A lysine sits one residue from the end of the target chain, offering a binder both a positive charge and a long hydrocarbon stem. The target is small ribosomal subunit protein uS17c, or possibly one domain of it, and the binder is an antibody Fv.

Target sequence: MRQNFVGMVVSNAMEKTVKVKVIRQKLHPIVLKTMKTHKNYLAHDENQLCALGDVVRIEACRPLSKHKKFSVAEIVQSKKV

Starting Fv: VH: QVQLQESGPGLVAPSQSLSITCTVSGFSLTIYNVNWVRQPPGKGLEWLGMIYADDDTRYNSALKSRLSISKDNSKSQVFLKMNSLHTDDTARYYCARSSGSYLAYWGQGTTLTVSS VL: DIVLTQSPASLSASVGETVTITCRASGNIGNRLAWYQQKQGKSPQLLVYYAKVLADGVPSRFSGSGSGTQYSLKINSLQPEDFGSYYCQHYYVTPYTFGGGTKLEIK

In silico complex, binder last:
Amino acid sequence: MRQNFVGMVVSNAMEKTVKVKVIRQKLHPIVLKTMKTHKNYLAHDENQLCALGDVVRIEACRPLSKHKKFSVAEIVQSKKV
Amino acid sequence: QVQLQESGPGLVAPSQSLSITCTVSGFSLTIYNVNWVRQPPGKGLEWLGMIYADDDTRYNSALKSRLSISKDNSKSQVFLKMNSLHTDDTARYYCARSSGSYLAYWGQGTTLTVSS
Amino acid sequence: DIVLTQSPASLSASVGETVTITCRASGNIGNRLAWYQQKQGKSPQLLVYYAKVLADGVPSRFSGSGSGTQYSLKINSLQPEDFGSYYCQHYYVTPYTFGGGTKLEIK
């Protein structure tokens, strides 16, 4: 079962690697309000197509390095032109 | 599984209006953009316009005055409206979901005939 | 608006031949070019995006090339299933536009 997430590219400075910010919402058990959390993932971008601010879907893959266990499955949204 | 399906009136008289619905499944309209493309019989593809996840729209320059694209995210439906139909508007009409900005997923299309 | 001029408009070739279809843009489109295949009576299917990247499931005998204003789709060793119509499309700036198409027929 492959995990996948949708998030925003917040860095593309690394070769064939993007940093993707994934925001999650969950109900806080004490405050009883929906709270936002986030986690950054490194994702492989073989063709270097991702730009800052792109919304992408990433999928779990065979680990490519210690911290790179995801790849970019698709660019969901590009910036408007 | 991503799917798009167009439905429309089939036959419409000149000067009337067209309304075509694209019903989507397997993805959220709050995340992905949807495009409209048409193809007259025996002719090529013509981009009509698109609606972004945030409801912003873009239109074909030549048709902009007659086109309107809207959607209902909760019903997973995108709507194409075209006014003042001519016989030249006879075509197969497709909706397509972008991946990024290119058209990775297409509906089967629905035929519109504009005839007296 | 950016105009895409596709050539040839039609092409006859035999199974096993190699063919090349070209697409010229009226302005620089920065490799924001896609190629679609459309078989008779069917919806278009994406073959290539970003000028050179094959879509999932597309055979390696297809390849895209080019930059700036000049782009090509090459089909090596034609197979019977490759006959149909081919369209280029840019997505550099709205409005997006398609080329006029190329009909590829078996000789």
């Amino acid at each position: 079962m492959r995990q996948n997430f949708v998030g925003m590219v917040v860095s593309n400075a690394m070769e064939k690697t993007v940093k993707v910010k994934v925001i999650r919402q969950k109900l806080h058990p004490i405050v009883l309000k929906t709270m936002k959390t986030h986690k950054n993932y490194l994702a492989h971008d073989e063709n270097q197509l991702c730009a800052l601010g792109d919304v992408v879907r990433i999928e779990a893959c065979r680990p490519l390095s210690k911290h790179k266990k995801f790849s970019v499955a698709e660019i969901v949204q590009s910036k408007k032109v | 599984q991503v799917q798009l399906q167009e439905s429309g009136p089939g036959l419409v008289a000149p000067s009337q209006s067209l309304s075509i619905t694209c019903t989507v499944s397997g993805f959220s309209l709050t995340i992905y953009n949807v495009n409209w493309v048409r193809q007259p019989p025996g002719k090529g593809l013509e981009w009509l316009g698109m609606i972004y996840a945030d409801d912003d729209t873009r239109y074909n320059s030549a048709l902009k005055s007659r086109l309107s694209i809207s959607k209902d995210n909760s019903k997973s439906q995108v709507f194409l409206k075209m006014n003042s139909l001519h016989t030249d508007d006879t075509a197969r009409y497709y909706c397509a979901r972008s991946s990024g900005s290119y058209l990775a997923y297409w509906g089967q299309g629905t035929t519109l005939t504009v005839s007296s | 608006d950016i105009v895409l001029t596709q050539s040839p408009a039609s092409l006859s070739a035999s199974v096993g031949e190699t063919v090349t279809i070209t697409c010229r843009a009226s302005g620089n489109i920065g490799n924001r070019l896609a190629w679609y295949q459309q078989k008779q009576g069917k919806s278009p299917q994406l073959l290539v995006y970003y000028a050179k990247v094959l879509a999932d499931g597309v055979p390696s005998r297809f390849s895209g090339s080019g930059s700036g204003t000049q782009y090509s789709l090459k089909i090596n060793s034609l197979q019977p299933e490759d006959f149909g119509s081919y369209y280029c499309q840019h997505y550099y700036v709205t409005p997006y536009t398609f080329g006029g198409g190329t009909k590829l027929e078996i000789k």

All structures and binding effects here are computed predictions, not experimental findings. Binder residues carry H: for the heavy chain or L: for the light chain, and target residues have no prefix. Numbering runs sequentially along each chain rather than following an antibody scheme.

## Candidate 1: H:Asp54 to Thr

H:Asp54, in CDR-H2, forms a salt bridge with that lysine, Lys80. With threonine in its place, the predicted grip on the target loosens sharply.

The variant cannot be placed reliably, so its contacts are unknown. The likely cost is the lost charge, since threonine cannot form a salt bridge. The starting design remains the running best.

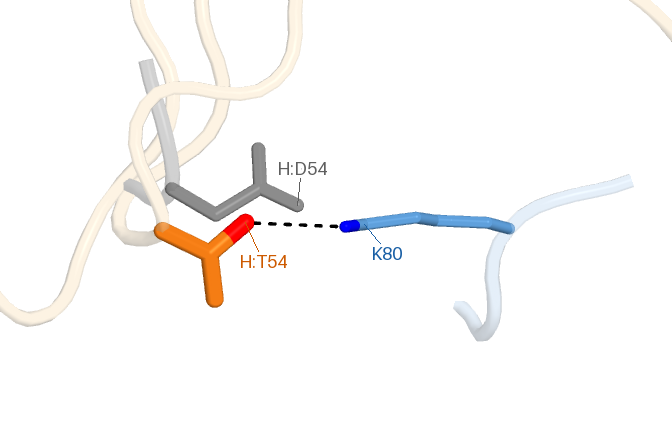
H:Asp54 to Thr beside Lys80, with the old side chain gray, the new one orange and the target blue. In every panel, a dashed line is a polar contact in that particular model; the text goes by what most predictions agree on, which may be fewer bonds.

## Candidate 2: H:Tyr52 to Leu, H:Ser99 to Gly

H:Tyr52 in CDR-H2 rests against Lys80, while H:Ser99 in CDR-H3 hydrogen-bonds to Glu74. Introduce leucine and glycine, respectively, and what you get is a decline in predicted binding.

The leucine only grazes Val81, and the glycine skims Ile75 through Ser78. L:Tyr92 now meets Lys80, but H:Asp54 and H:Asp56 lose their salt bridges to it. The H:Tyr52 ring may hold the lysine near those acids, although the mutations cannot be judged separately. Neither is kept.

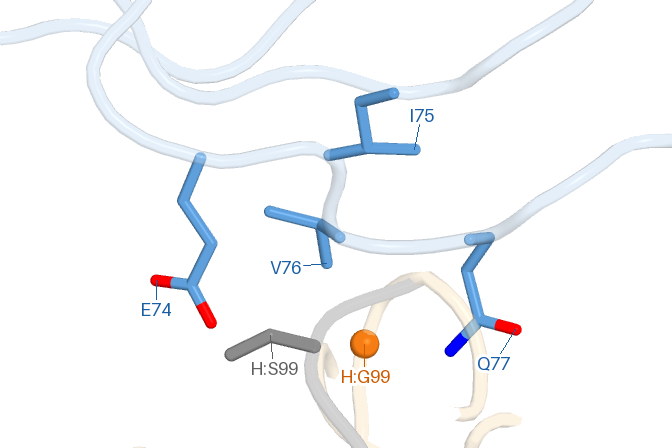
H:Ser99 to Gly, with Glu74, Ile75, Val76 and Gln77.

## Candidate 3: H:Tyr32 to Ser

In CDR-H1, H:Tyr32 hydrogen-bonds to Glu74 and lies against both Glu74 and Val76. Mutating it to serine is a large loss for predicted binding.

No dependable bound structure emerges. Serine retains a hydroxyl, but is probably too short to reach the glutamate or cover the strand as the ring does. Tyrosine stays.

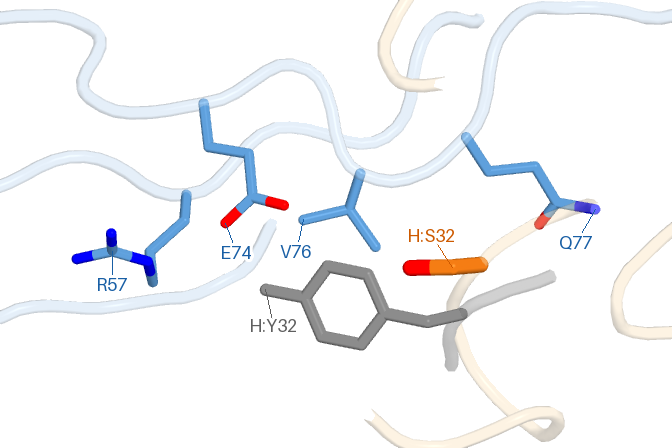
H:Tyr32 to Ser, with Arg57, Glu74, Val76 and Gln77.

## Candidate 4: H:Ala53 to Trp, L:Val53 to Ile

H:Ala53 in CDR-H2 hardly reaches Gln77, and L:Val53 in CDR-L2 leans on Asn47. The change enlarges them to tryptophan and isoleucine. The modelled effect on the binder's hold: tighter.

Tryptophan lies against Gln77 and Lys80, while isoleucine spans Asn47 and Leu49. Val81 also gains a backbone hydrogen bond from H:Tyr52 and packing from L:Thr94 and L:Tyr96. Fuller surface coverage plausibly helps, though this candidate alone cannot say which mutation matters. Both enter the running best.

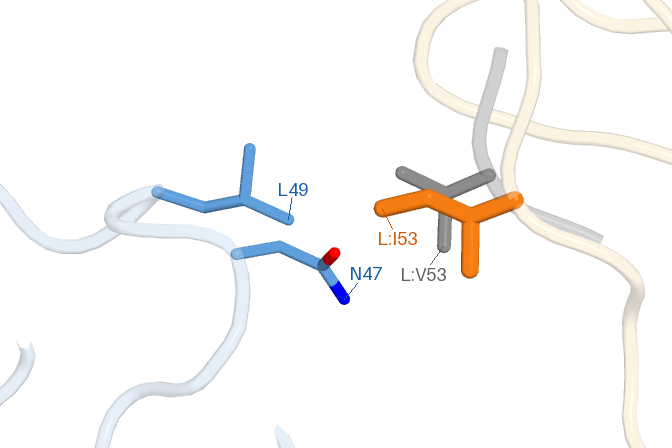
L:Val53 to Ile, with Asn47 and Leu49.

## Candidate 5: L:Tyr50 to Val

L:Tyr50 in CDR-L2 sits against Leu49. If the mutation to valine goes ahead, the running best is expected to be the better binder by far.

The variant's placement is uncertain. A short, branched side chain presumably cannot cover the leucine as a broad ring can, even though it is hydrophobic. The mutation is dropped.

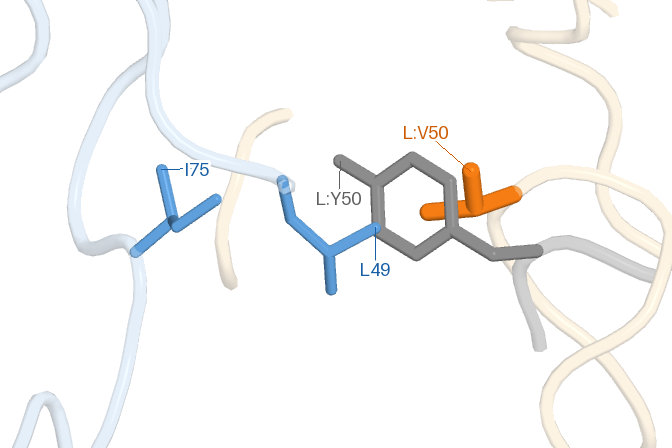
L:Tyr50 to Val, with Leu49 and Ile75.

## Candidate 6: H:Ile31 to Leu

H:Ile31 in CDR-H1 contacts Val76 and hydrogen-bonds through its backbone to Gln77. Versus the running best, the leucine variant is predicted to bind better.

The backbone bond persists and the Val76 packing disappears, so the contacts do not explain the gain. H:Leu31 is carried forward.

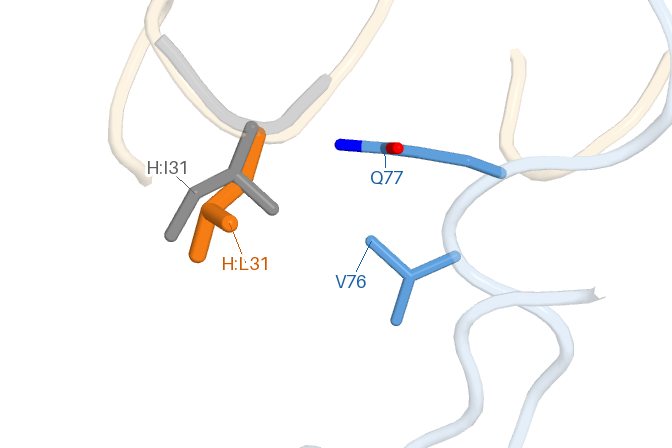
H:Ile31 to Leu, with Val76 and Gln77.

## Candidate 7: H:Tyr52 to Ser, L:Tyr49 to Trp

H:Tyr52 lies along Lys80 and hydrogen-bonds to the Val81 backbone, while the framework residue L:Tyr49 now only brushes Leu49. With serine and tryptophan in their respective places, the computed grip loosens greatly.

There is no trustworthy complex to inspect. As in candidate 2, removing the H:Tyr52 ring is a plausible cause, but the bulky tryptophan could also contribute. Both tyrosines remain.

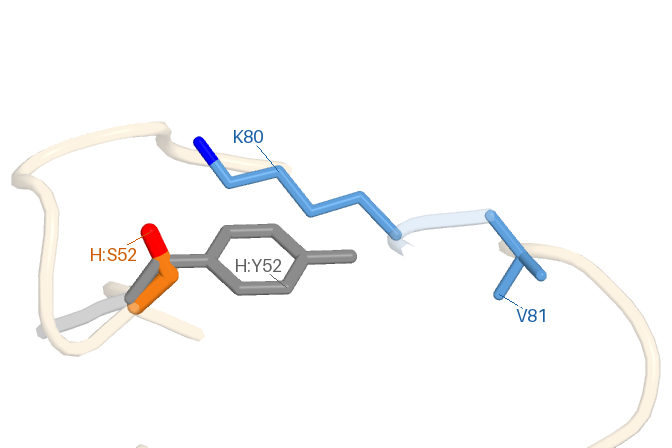
H:Tyr52 to Ser, with Lys80 and Val81, the variant overlaid on the earlier design's pose.

## Candidate 8: L:Thr94 to Ser

L:Thr94 in CDR-L3 nestles against Val81 and hydrogen-bonds to its backbone. Introduce serine and you get no real shift in predicted binding.

Serine bonds to Val81 backbone to backbone, while H:Tyr52 loses its bond to that residue. The target's chain end seems to accept alternative arrangements. The running best keeps threonine.

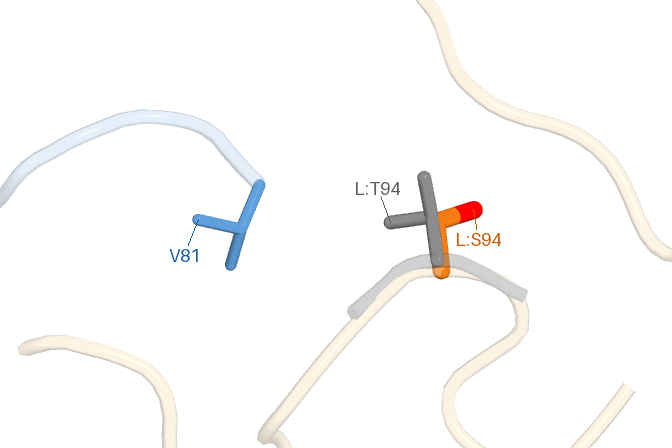
L:Thr94 to Ser, with Val81.

## Candidate 9: L:Ile53 to Val

L:Ile53 touches Asn47 and Leu49. Returning it to the original valine is roughly binding-neutral in the model.

Valine contacts only Asn47, so the extra reach to Leu49 appears to add little. This reversal separates the mutations of candidate 4 and points to H:Trp53 as the likely source of that gain. Isoleucine stays in the running best.

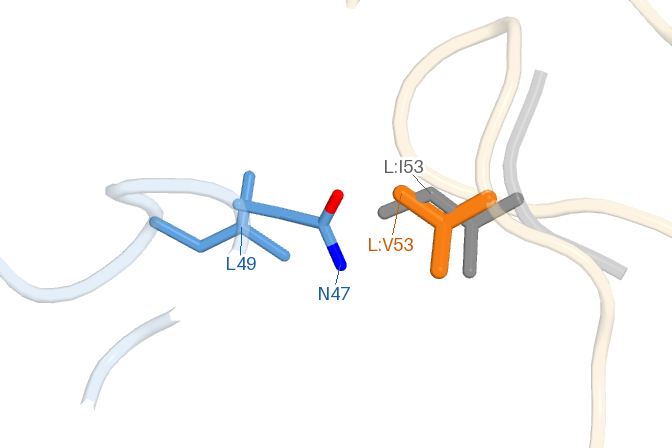
L:Ile53 to Val, with Asn47 and Leu49.

## Candidate 10: H:Asp55 to Gly

H:Asp55 lies between the CDR-H2 aspartates that pair with Lys80, but has no lasting target contact itself. The change is to glycine, and the predicted hold is neither appreciably tighter nor looser.

Glycine finds no partner either and is not adopted. The contrast with H:Asp54 suggests that an acid's placement matters more than the loop's overall charge.

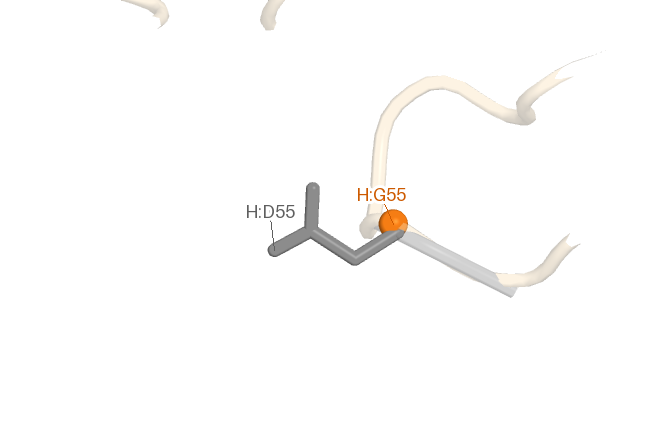
H:Asp55 to Gly, with no target residue near enough to draw.

## Candidate 11: L:Val93 to Ile

L:Val93 in CDR-L3 makes only glancing contact with Val81. If isoleucine goes in, the running best is expected to be about matched as a binder.

The longer side chain still only grazes Val81, apparently adding no useful surface. Elsewhere, H:Ser99 loses its hydrogen bond to Glu74, hinting that this bond is dispensable. Valine is retained.

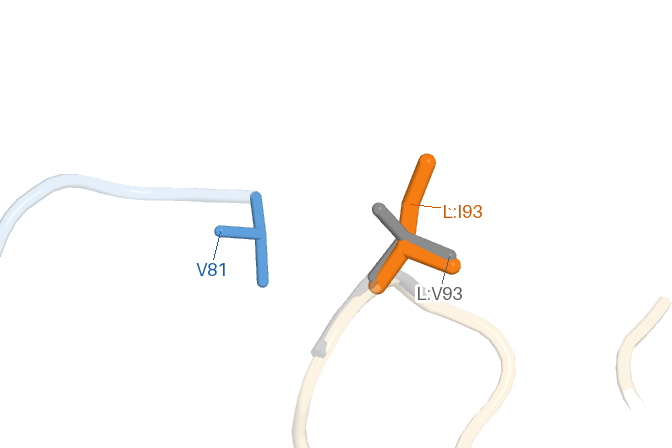
L:Val93 to Ile, with Val81.

## Candidate 12: H:Ser98 to Ala

H:Ser98 in CDR-H3 has no consistent contact with the target. Versus the running best, the alanine variant binds better in the prediction.

Alanine has none either, so direct contacts offer no explanation. It might favor a loop shape that suits its neighbors H:Arg97 and H:Ser99, which engage Glu74, but that is conjecture. H:Ala98 joins the running best.

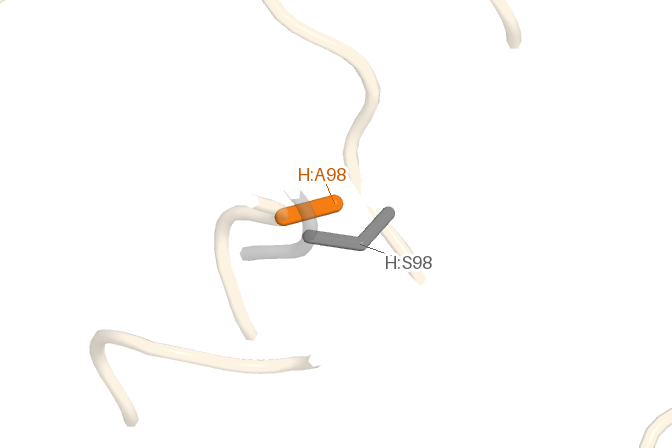
H:Ser98 to Ala, with no target residue near enough to draw.

## Candidate 13: H:Ser101 to Leu

H:Ser101, also in CDR-H3, hydrogen-bonds to Ser78. Replacing it with leucine is computed to be essentially binding-neutral.

Leucine presses against Ser78 instead. At Val81, L:Thr94 gains a bond between backbones and L:Tyr96 loses its packing. These exchanges may roughly cancel, and serine remains.

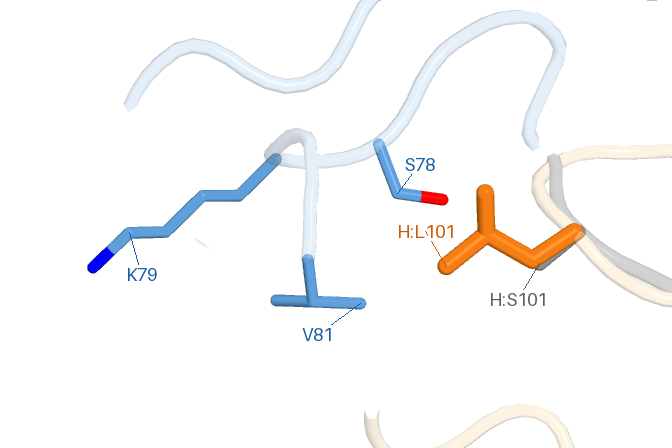
H:Ser101 to Leu, with Ser78, Lys79 and Val81.

## Candidate 14: L:Tyr92 to Arg

L:Tyr92 in CDR-L3 scarcely meets Val81. The change trades its ring for a positively charged arginine. The effect on the predicted hold: about none.

Arginine is just as marginal a neighbor of Val81, which probably explains why such different chemistry is tolerated. The running best is unchanged.

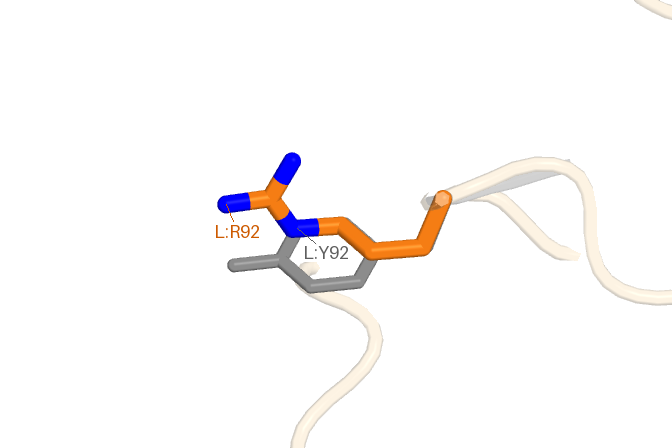
L:Tyr92 to Arg, with no target residue near enough to draw.

## Candidate 15: H:Trp53 to Phe, L:Ile53 to Thr

H:Trp53 covers Gln77 and Lys80, and L:Ile53 covers Asn47 and Leu49. If phenylalanine and threonine replace them, the running best is predicted to remain the better binder.

Phenylalanine keeps Gln77 but loses Lys80. Threonine only brushes Asn47 and Leu49, although L:Tyr49 settles against the latter. The smaller ring, the more polar light-chain residue, or both could be responsible. Neither is kept.

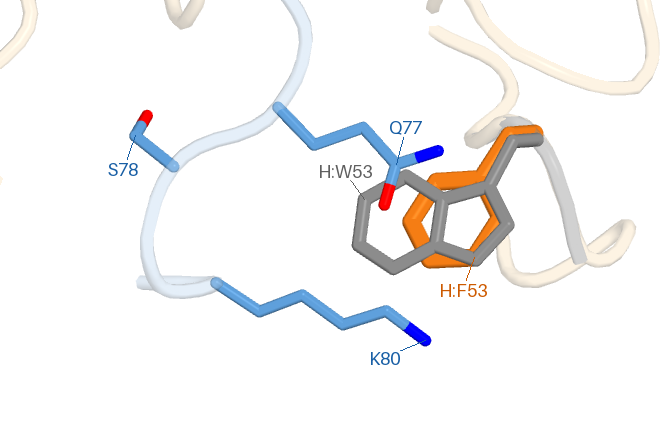
H:Trp53 to Phe, with Gln77, Ser78 and Lys80.

## Candidate 16: H:Gly100 to Asn, L:Ile53 to Phe

H:Gly100 in CDR-H3 hydrogen-bonds, backbone to backbone, with Ile75 and Val76, while L:Ile53 rests on Asn47 and Leu49. Versus the running best, the variant with asparagine and phenylalanine is modelled to bind worse.

Asparagine keeps the Ile75 bond, packs against that residue and bonds to Ser78. However, the Val76 bond is gone, as is the bond from H:Ser101 to Ser78. Phenylalanine touches the same residues as isoleucine. Glycine may allow a closer approach to the strand, though a cost from phenylalanine cannot be excluded. Both mutations are dropped.

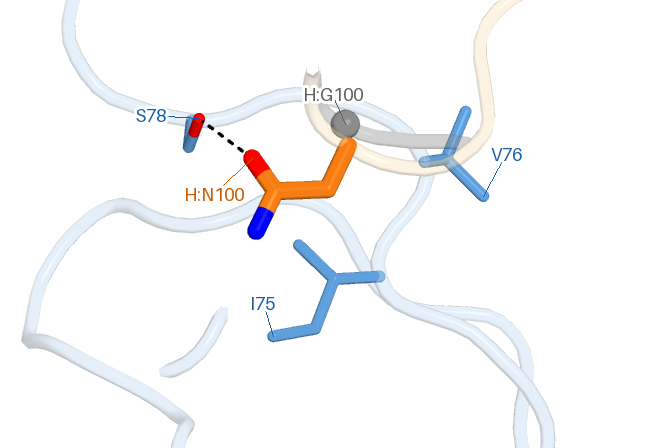
H:Gly100 to Asn, with Ile75, Val76 and Ser78.

## What the predictions favor

The overall best is candidate 12, predicted to bind far better than the start. It carries H:Ile31 to Leu, H:Ala53 to Trp, H:Ser98 to Ala and L:Val53 to Ile.

Final Fv: VH: QVQLQESGPGLVAPSQSLSITCTVSGFSLTLYNVNWVRQPPGKGLEWLGMIYWDDDTRYNSALKSRLSISKDNSKSQVFLKMNSLHTDDTARYYCARASGSYLAYWGQGTTLTVSS VL: DIVLTQSPASLSASVGETVTITCRASGNIGNRLAWYQQKQGKSPQLLVYYAKILADGVPSRFSGSGSGTQYSLKINSLQPEDFGSYYCQHYYVTPYTFGGGTKLEIK

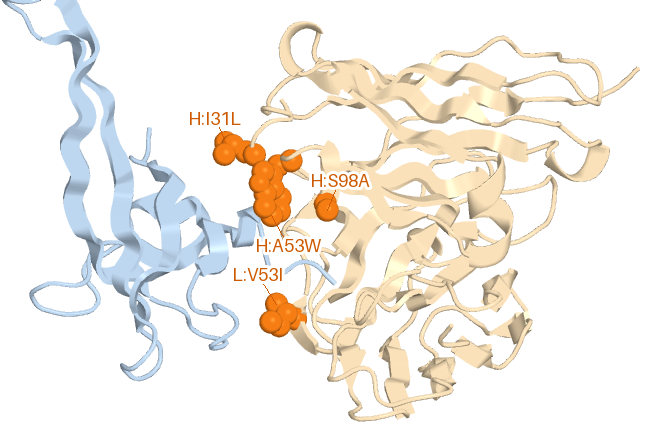
The final complex, with the target pale blue, the binder pale orange and side chains that differ from the start as orange spheres.

The predictions favor surrounding Lys80 with acids and rings: H:Asp54 and H:Asp56 for its charge, and H:Tyr52 and H:Trp53 for packing. Along the strand from Glu74 to Gln77, the favored design has tyrosine at H:32, a salt-bridging arginine at H:97 and glycine at H:100 for backbone pairing. Leucine at H:31 and alanine at H:98 are preferred for reasons the contacts leave open. At Asn47 and Leu49, the model favors tyrosine at L:50 and accepts either valine or isoleucine at L:53.

H:55, H:101 and L:92 to L:94 tolerate the mutations tried, without predicted benefit. The clearest things to avoid are removing the charge at H:54 and replacing the ring at H:32 or L:50 with a small side chain. Shrinking H:52 or H:53, enlarging H:100, and putting threonine or phenylalanine at L:53 also look unfavorable, though that evidence comes only from paired mutations.